# A nanobody against a Megamonas DUF4258 protein, variant by variant

An arginine in a loop, next to an aspartate, is the landmark of this site on the DUF4258 domain-containing protein from Megamonas. Around it lie a polar helix, a patch of leucine and tyrosine side chains, and the tyrosine that ends the sequence shown.

Target sequence: MYNPFFKANFYQTRTIAQDIKEDPKYRLEINNCIERFISKDWGDLTTDDIKSNNEAIIYNDRILASYKTSKGKIYIIADATDKNYYETVTVLFANEY

Starting nanobody: EVQLVESGGGLVQPGGSLRLSCAASGFNFSAYLMSWVRQAPGKGLEWVATIKVPDDRTDYVDSVKGRFTISRDNAKKSLYLQMNSLRAEDTAVYYCARIGLGGNEIDYRGQGTLVTVSS

Predicted starting complex, target first:
Amino acid sequence: MYNPFFKANFYQTRTIAQDIKEDPKYRLEINNCIERFISKDWGDLTTDDIKSNNEAIIYNDRILASYKTSKGKIYIIADATDKNYYETVTVLFANEY
Amino acid sequence: EVQLVESGGGLVQPGGSLRLSCAASGFNFSAYLMSWVRQAPGKGLEWVATIKVPDDRTDYVDSVKGRFTISRDNAKKSLYLQMNSLRAEDTAVYYCARIGLGGNEIDYRGQGTLVTVSS
Repeated sequence: MYNPFFKANFYQTRTIAQDIKEDPKYRLEINNCIERFISKDWGDLTTDDIKSNNEAIIYNDRILASYKTSKGKIYIIADATDKNYYETVTVLFANEY
Repeated sequence: EVQLVESGGGLVQPGGSLRLSCAASGFNFSAYLMSWVRQAPGKGLEWVATIKVPDDRTDYVDSVKGRFTISRDNAKKSLYLQMNSLRAEDTAVYYCARIGLGGNEIDYRGQGTLVTVSS
């Protein structure tokens, strides 16, 4: 089955990167959120926002997903692209957005 | 194709109110920060307000705080600006603007809607 994120580069902000380096348990939380994102589980969004992401993925438009973690809410964002696959996905704390 | 269409502008007396609307299409509206910006006659573009996603957090230029309210309806793909206690200084063309992927630049804006505040 084709997954539109399979070729994407996943990035973290400096704060996320530092926390996962210093805290192996938190790294597992972040990895779980990334696995949910790849599986098209957009996390804690309204039903309408989930529907919007599901429609957007057809055209590789921007996707925004939201997850609760032990260190606060995070977003995972796929950038819109002209290709038929996503190129860049970024993990960040909500307060950095 | 990305489209942003503003409406609701008009002539209003000082102290009055107007509600601007922006209909969005052709993109994942729910995933983008949206702003209102304005341009007064003979002036540059001034940022007015931004509404963030998904939490609908808002921020405003100081001159409109307490008078203007930005809101959105993701199901209707619509952005709004409620303008109360209007002043002559609010006279401008108001634009609905989509904030680009980097989070700091307008990548699309509409044609604008004129608001005139005059006696």

Every structure and every effect on binding here comes from computation, with nothing measured. Numbering runs sequentially along each chain and follows no antibody scheme.

At the start, the binder's CDR1 lies across that arginine, R62, its neighbour D61 and the target helix bearing D49, S52, N53 and A56. CDR2 meets target L45, L64, K73, Y75 and Y97, while CDR3 also reaches R62. Each variant is made from and compared with the template, the best design so far.

## 1. L101P

Binder L101, in CDR3, rests against target R62. With proline there, predicted affinity rises sharply, and this variant becomes the template.

P101 only grazes target R62 and D79, and binder S30 loses its hydrogen bond to target S52, so the contacts do not explain the gain. Leucine may simply be ill suited to these charged surroundings.

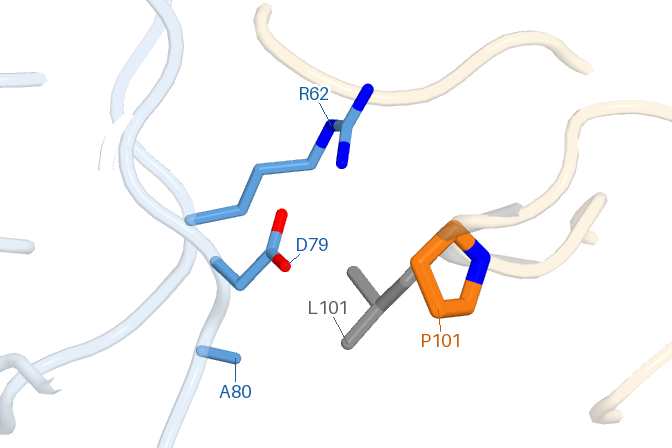
L101P, with the old side chain in gray, the new one in orange and target R62, D79 and A80 in blue. In every panel, a dashed line is a polar contact in that particular model; some don't hold up in repeat predictions, and the text doesn't count them.

## 2. N28L

In CDR1, N28 lies against target S52 and A56 and hydrogen-bonds to N53 and the R62 backbone, while its own backbone bonds to D61. Predicted affinity falls steeply with leucine, so the template stands.

The variant cannot be placed reliably on the target. Leucine is close to asparagine in size, but its side chain makes no hydrogen bonds, which suggests that filling the space is not enough.

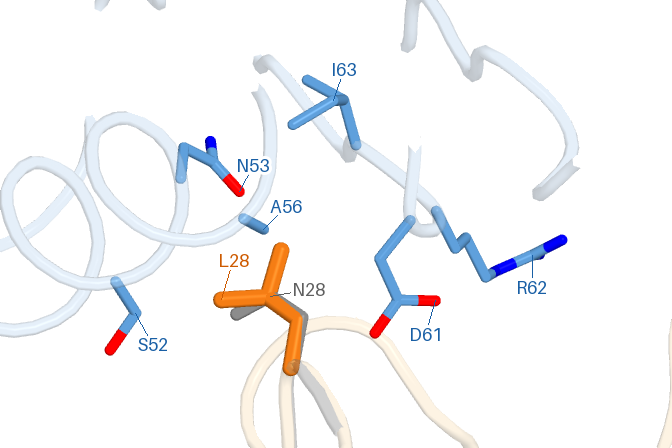
N28L laid onto the template's pose, near target S52, N53, A56, D61 and R62.

## 3. N28Q and K52L

This pair lengthens binder N28, which links target N53 to the R62 backbone, and replaces K52 in CDR2, which hydrogen-bonds to the backbone of target Y97. The result is a large fall in predicted affinity, and neither substitution is kept.

Q28 still bonds to target N53 but misses the R62 backbone. L52 trades its hydrogen bond for packing against target L64, Y75 and Y97. The lost polar contacts are plausible causes, though their effects cannot be separated.

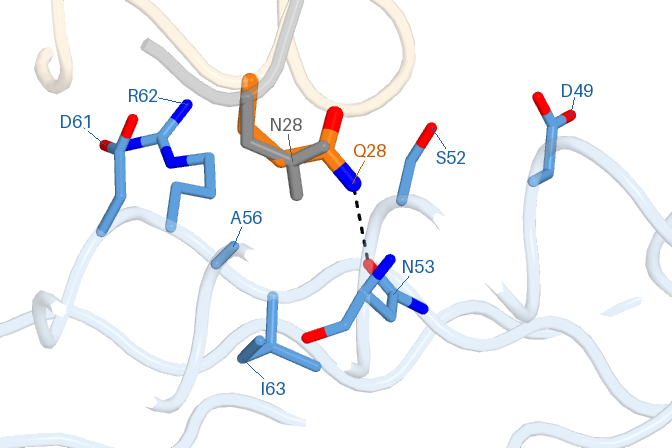
N28Q among target S52, N53, A56, D61 and R62.

## 4. Y32R

Y32, in CDR1, hydrogen-bonds to target D61 and leans on R62. When arginine replaces it, predicted affinity falls far below that of the template, which keeps its tyrosine.

No dependable pose emerges. An arginine could in principle pair with target D61, but it probably brings positive charge too near R62 while removing the ring that lay against it.

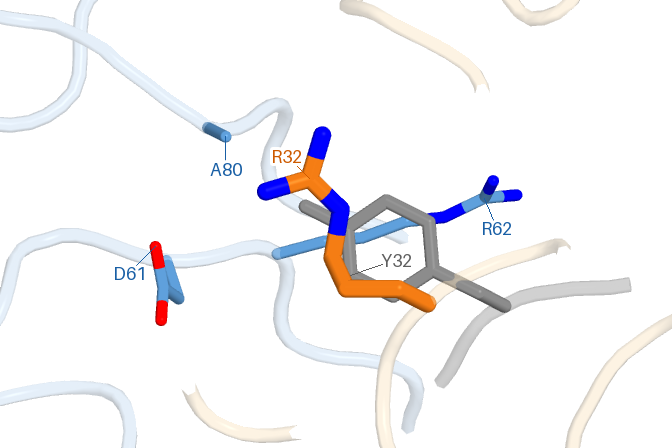
Y32R beside target D61, R62 and A80.

## 5. A31I and Y32F

Both CDR1 residues touch target R62. A31 also bonds to it through the binder backbone, and Y32 bonds to target D61. Changing them together makes predicted affinity fall heavily, and the template is unchanged.

The modelled placement is too uncertain to give contacts. The branched isoleucine may crowd target R62, and phenylalanine lacks the hydroxyl to offer D61. Either could be responsible.

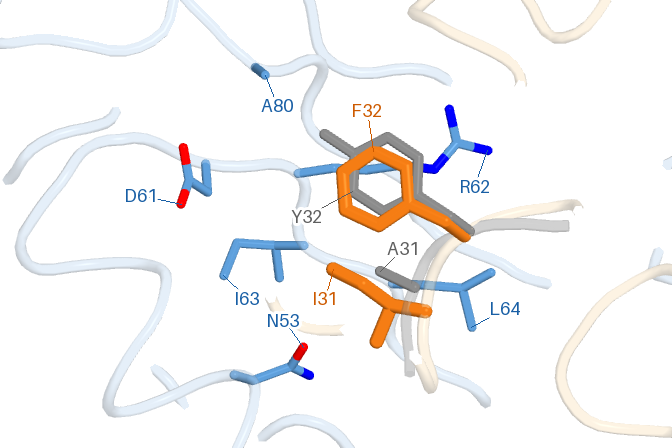
A31I and Y32F with target N53, D61, R62 and L64.

## 6. Y32K and L33W

Lysine replaces Y32 at target D61 and R62, and tryptophan replaces its CDR1 neighbour L33, which sits against target Y97. Predicted affinity falls by a wide margin, and the pair is set aside.

With no trustworthy pose, the reasons are conjecture. Lysine, like arginine, would put a positive charge beside target R62, and tryptophan may be too bulky for the space by Y97.

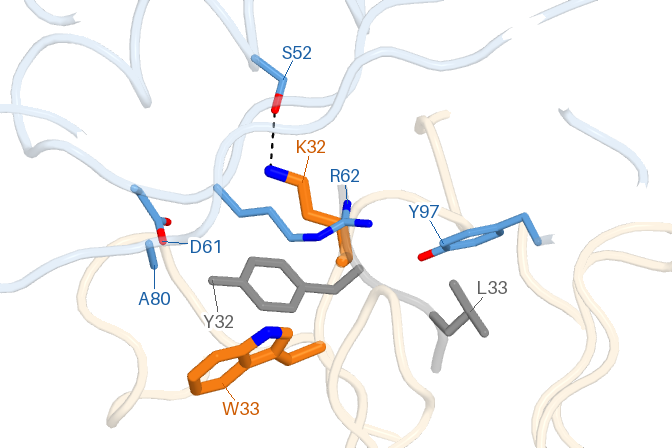
Y32K and L33W near target D61, R62 and Y97.

## 7. N104G

N104 belongs to CDR3 and makes no lasting contact with the target. Glycine leaves predicted affinity about level, and the template retains asparagine.

G104 makes no consistent contact either, so this side chain appears to matter little to the interface.

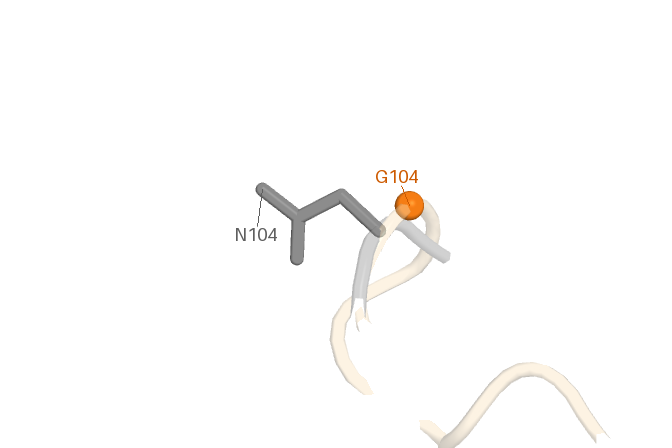
N104G, with no target residue near enough to be drawn.

## 8. N28H

Histidine takes the place of binder N28, whose amide bonds to target N53 and the R62 backbone. A steep fall in predicted affinity follows, and asparagine stays.

H28 looks well connected, bonding to target S52 and to the backbones of S52 and R62. However, it touches N53 without bonding to it, and binder S30 and A75 lose their packing on target D49 and D48, respectively. The larger ring may shift how the binder sits along the helix.

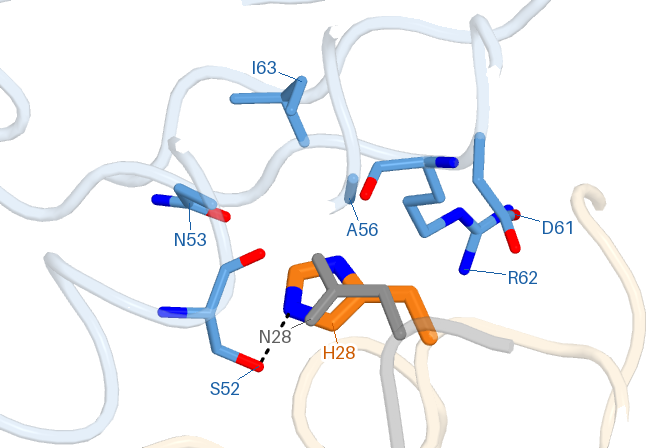
N28H with target S52, N53, A56, D61 and R62.

## 9. N28T

Here threonine replaces binder N28 between the target helix and the loop carrying D61 and R62. Predicted affinity again falls sharply, leaving the template as it was.

The variant finds no convincing pose. Threonine is polar, but its short, branched side chain probably cannot span the gap between target N53 and the R62 backbone.

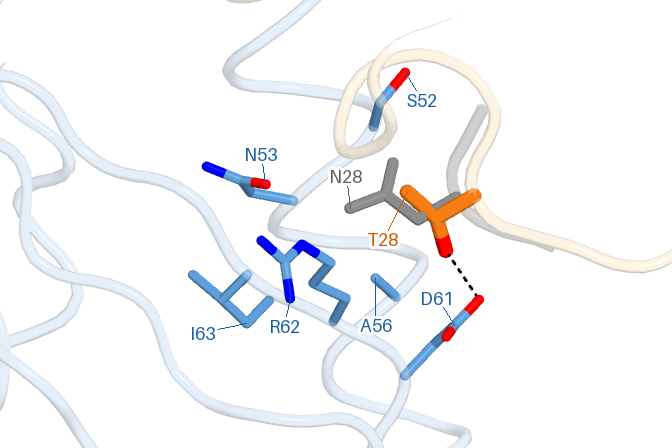
N28T beside target S52, N53, A56, D61 and R62.

## 10. V53P

Binder V53, in CDR2, only brushes target L64, Y75 and Y97. Predicted affinity rises with proline, and V53P joins L101P in the template.

P53 packs properly against target L64, although binder S30 and A75 give up their packing on target D49 and D48. Next to binder P54, a second proline probably stiffens the loop and presents a compact nonpolar surface to the target leucine.

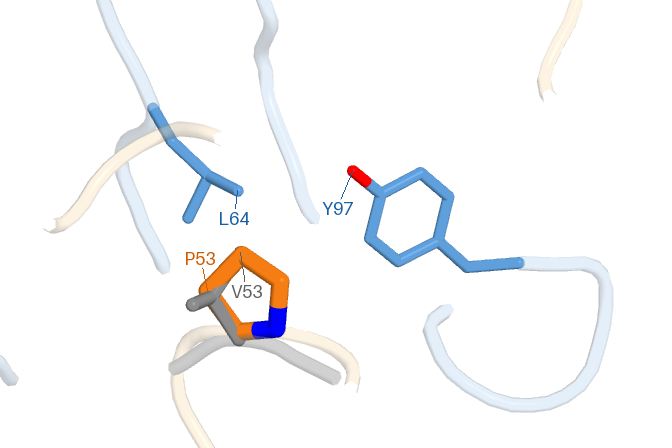
V53P with target L64 and Y97.

## 11. N28R

In this template, binder N28 still bonds to target N53 and the R62 backbone and lies against S52, A56 and D61. Arginine brings a large fall in predicted affinity and is not carried forward.

No pose is reliable enough to inspect. Despite the acidic residues nearby, arginine is probably much too long to reproduce the close fit of the amide.

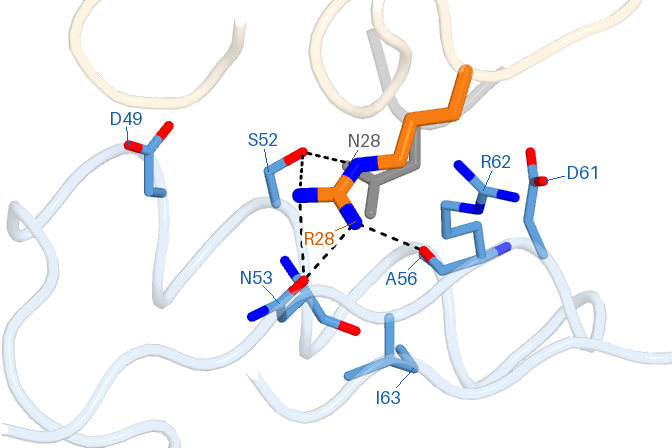
N28R among target D49, S52, N53, D61 and R62.

## 12. F27D and R57N

F27, in CDR1, makes glancing contact with target D61, while R57, in CDR2, hydrogen-bonds to the backbones of target A94 and Y97. With both replaced, predicted affinity falls a long way, so the template holds.

D27 still skims target D61, but N57 has no stable contact. Asparagine presumably lacks the reach of arginine. The aspartate might also be repelled by D61 or deprive CDR1 of internal packing, so neither substitution can take the blame alone.

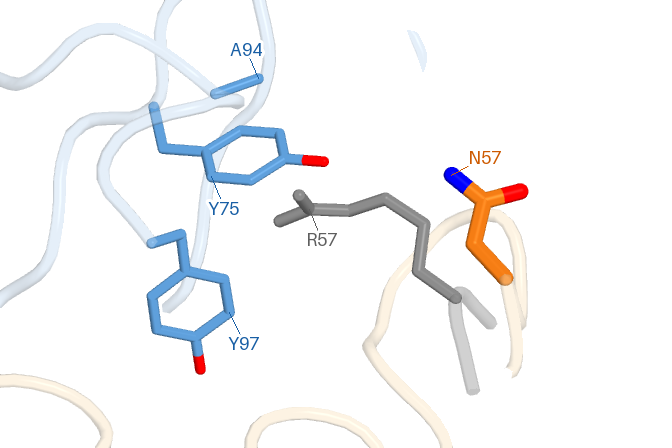
R57N near target Y75, A94 and Y97.

## 13. S30N and L33A

Within CDR1, S30 now only just reaches target D49 and S52, and L33 rests on target Y97. Predicted affinity rises for this pair, and both substitutions enter the template.

N30 hydrogen-bonds to target D49 and packs against D49 and S52. A33 hardly meets target Y97, but binder K52 now lies against that tyrosine. The gain could come from a better polar fit to the helix, from room made for K52, or from both.

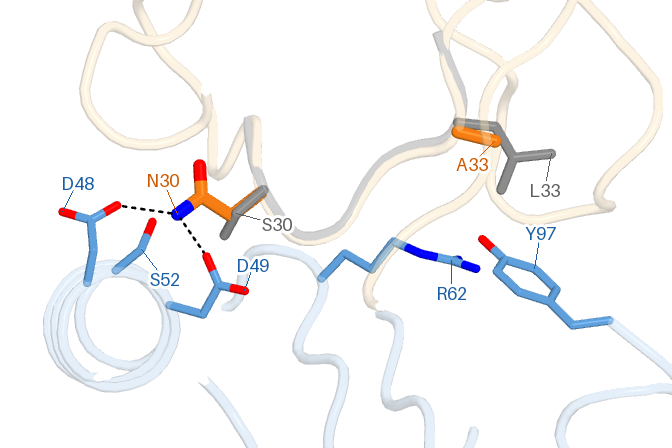
S30N and L33A with target D49, S52, R62 and Y97.

## 14. P53Q

Binder P53 now sits against both L64 and Y97 of the target. On changing it to glutamine, predicted affinity falls steeply, and proline is retained.

Q53 loses that packing, while its backbone bonds to target Y75 and binder R57 gains contact with target N95. These additions apparently do not repay the loss of a compact ring and its restraint on the loop.

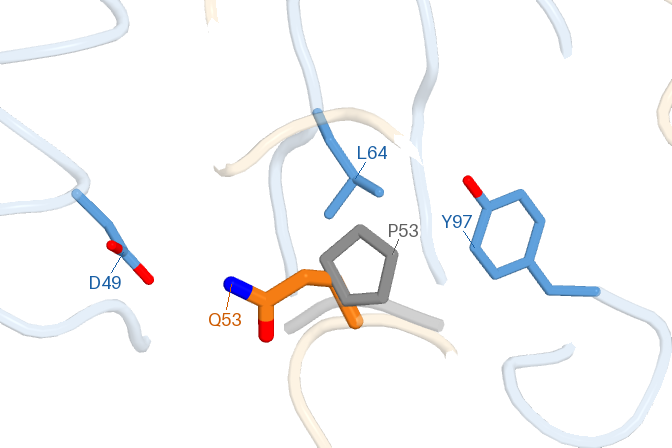
P53Q beside target D49, L64 and Y97.

## 15. N28M and P101Y

By this stage binder N28 bonds to target S52 as well as N53 and the R62 backbone, and P101 in CDR3 rests on target D79. The double substitution produces a large fall in predicted affinity and is dropped.

M28 lies along target S52, E55, A56 and D61 but keeps only its backbone hydrogen bond, and binder N74 loses its bond to target D49. Y101 touches target D79 and T88 and bonds to T90. Earlier variants make the missing amide the likelier cause, although the tyrosine is not tested alone.

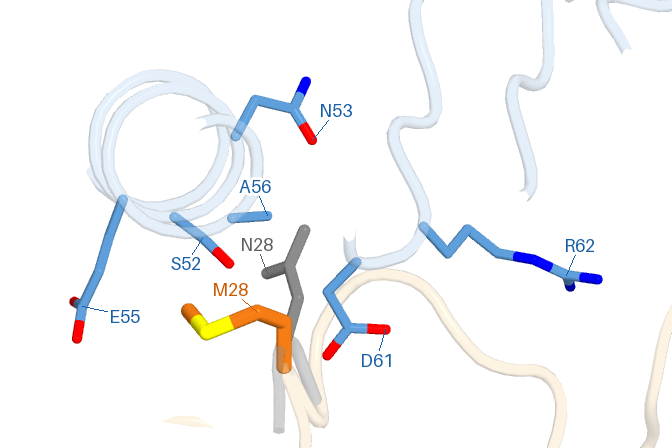
N28M among target S52, N53, E55, A56 and D61.

## 16. D55I

D55, in CDR2, forms a salt bridge with target K73 and a hydrogen bond with Y75. Predicted affinity falls with isoleucine, though less severely than in the preceding variant, and aspartate stays.

I55 holds no steady contact, and binder N30 loses its bond to target D49. New hydrogen bonds from binder A31 to target Y97 and from binder R57 to target N95 may partly offset the missing charge pair.

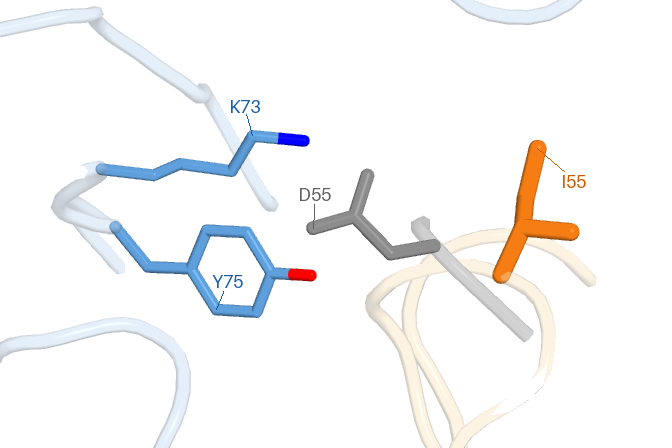
D55I with target K73 and Y75.

## 17. P53W

Tryptophan replaces binder P53, the small ring lying on target L64 and Y97. The fall in predicted affinity is large, and the template keeps proline.

W53 reaches target L45, D49 and L64, but binder P54 leaves L45, N74 loses its bond to D49, and P101 comes off target D79. Despite new backbone hydrogen bonds to target Y75 and Y97, the bulky indole seems to unseat the surrounding interface.

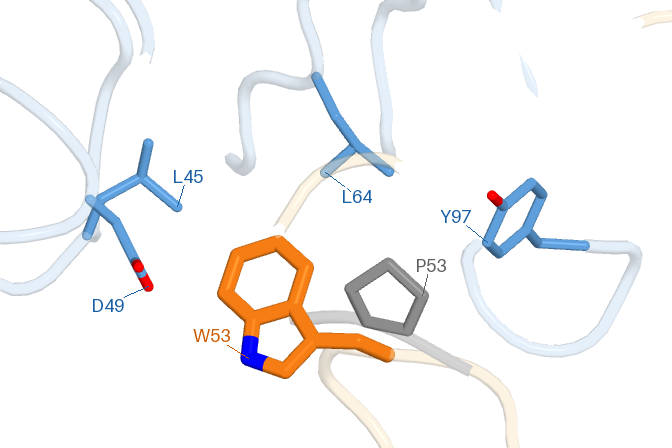
P53W among target L45, D49, L64 and Y97.

## 18. P101E

Glutamate replaces binder P101, which lies against target D79. Predicted affinity is essentially unchanged, so proline remains in the template.

E101 forms a salt bridge with target R62 and bonds to the A80 backbone, but it also sits close to the negative charge of D79. Binder P53 loses its packing on target L64. These gains and costs may roughly cancel.

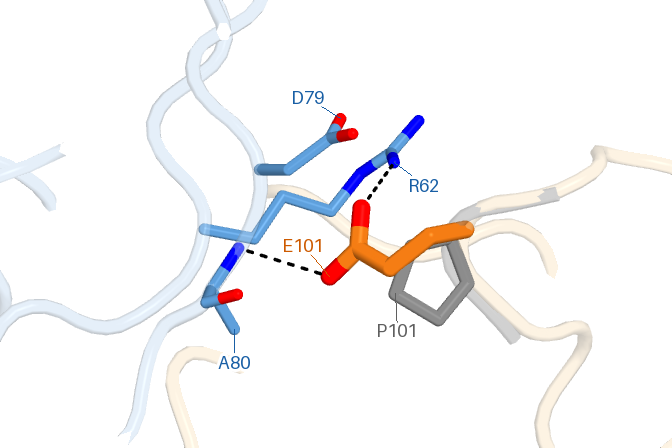
P101E beside target R62, D79 and A80.

## The best design and what the target wants

The best design in the series carries S30N, L33A, V53P and L101P. Its predicted affinity is far above that of the starting nanobody, and its interface is modelled with confidence.

Final nanobody: EVQLVESGGGLVQPGGSLRLSCAASGFNFNAYAMSWVRQAPGKGLEWVATIKPPDDRTDYVDSVKGRFTISRDNAKKSLYLQMNSLRAEDTAVYYCARIGPGGNEIDYRGQGTLVTVSS

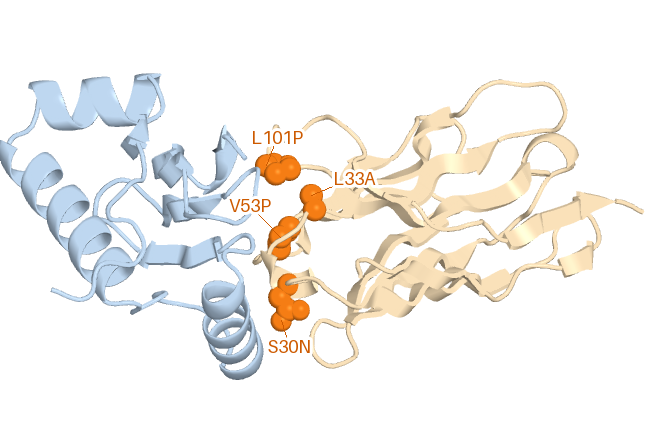
The whole final complex, with the target in pale blue, the binder in pale orange and the side chains that differ from the start as orange spheres.

Along the target helix and the R62 loop, the predictions favor closely fitted polar groups. Binder position 28 calls for asparagine, bridging target N53 and the R62 backbone, and every variant lacking it fares much worse. N30 suits target D49, though its benefit is seen only together with A33. Tyrosine is preferred at binder position 32, where positive charge is best avoided.

In CDR2, the predictions favor a compact proline at 53, beside P54, against target L64, and they disfavor glutamine or tryptophan there. Aspartate at 55 complements target K73 and Y75. Binder K52 and R57 reach the backbone around target Y97 and seem worth keeping, although each is replaced only as part of a pair.

CDR3 appears more tolerant. Proline is predicted to do much better than leucine at 101, glutamate about matches proline, and position 104 accepts glycine. Across the site, added bulk or extra contacts tend not to help when they displace the existing hydrogen bonds and close packing.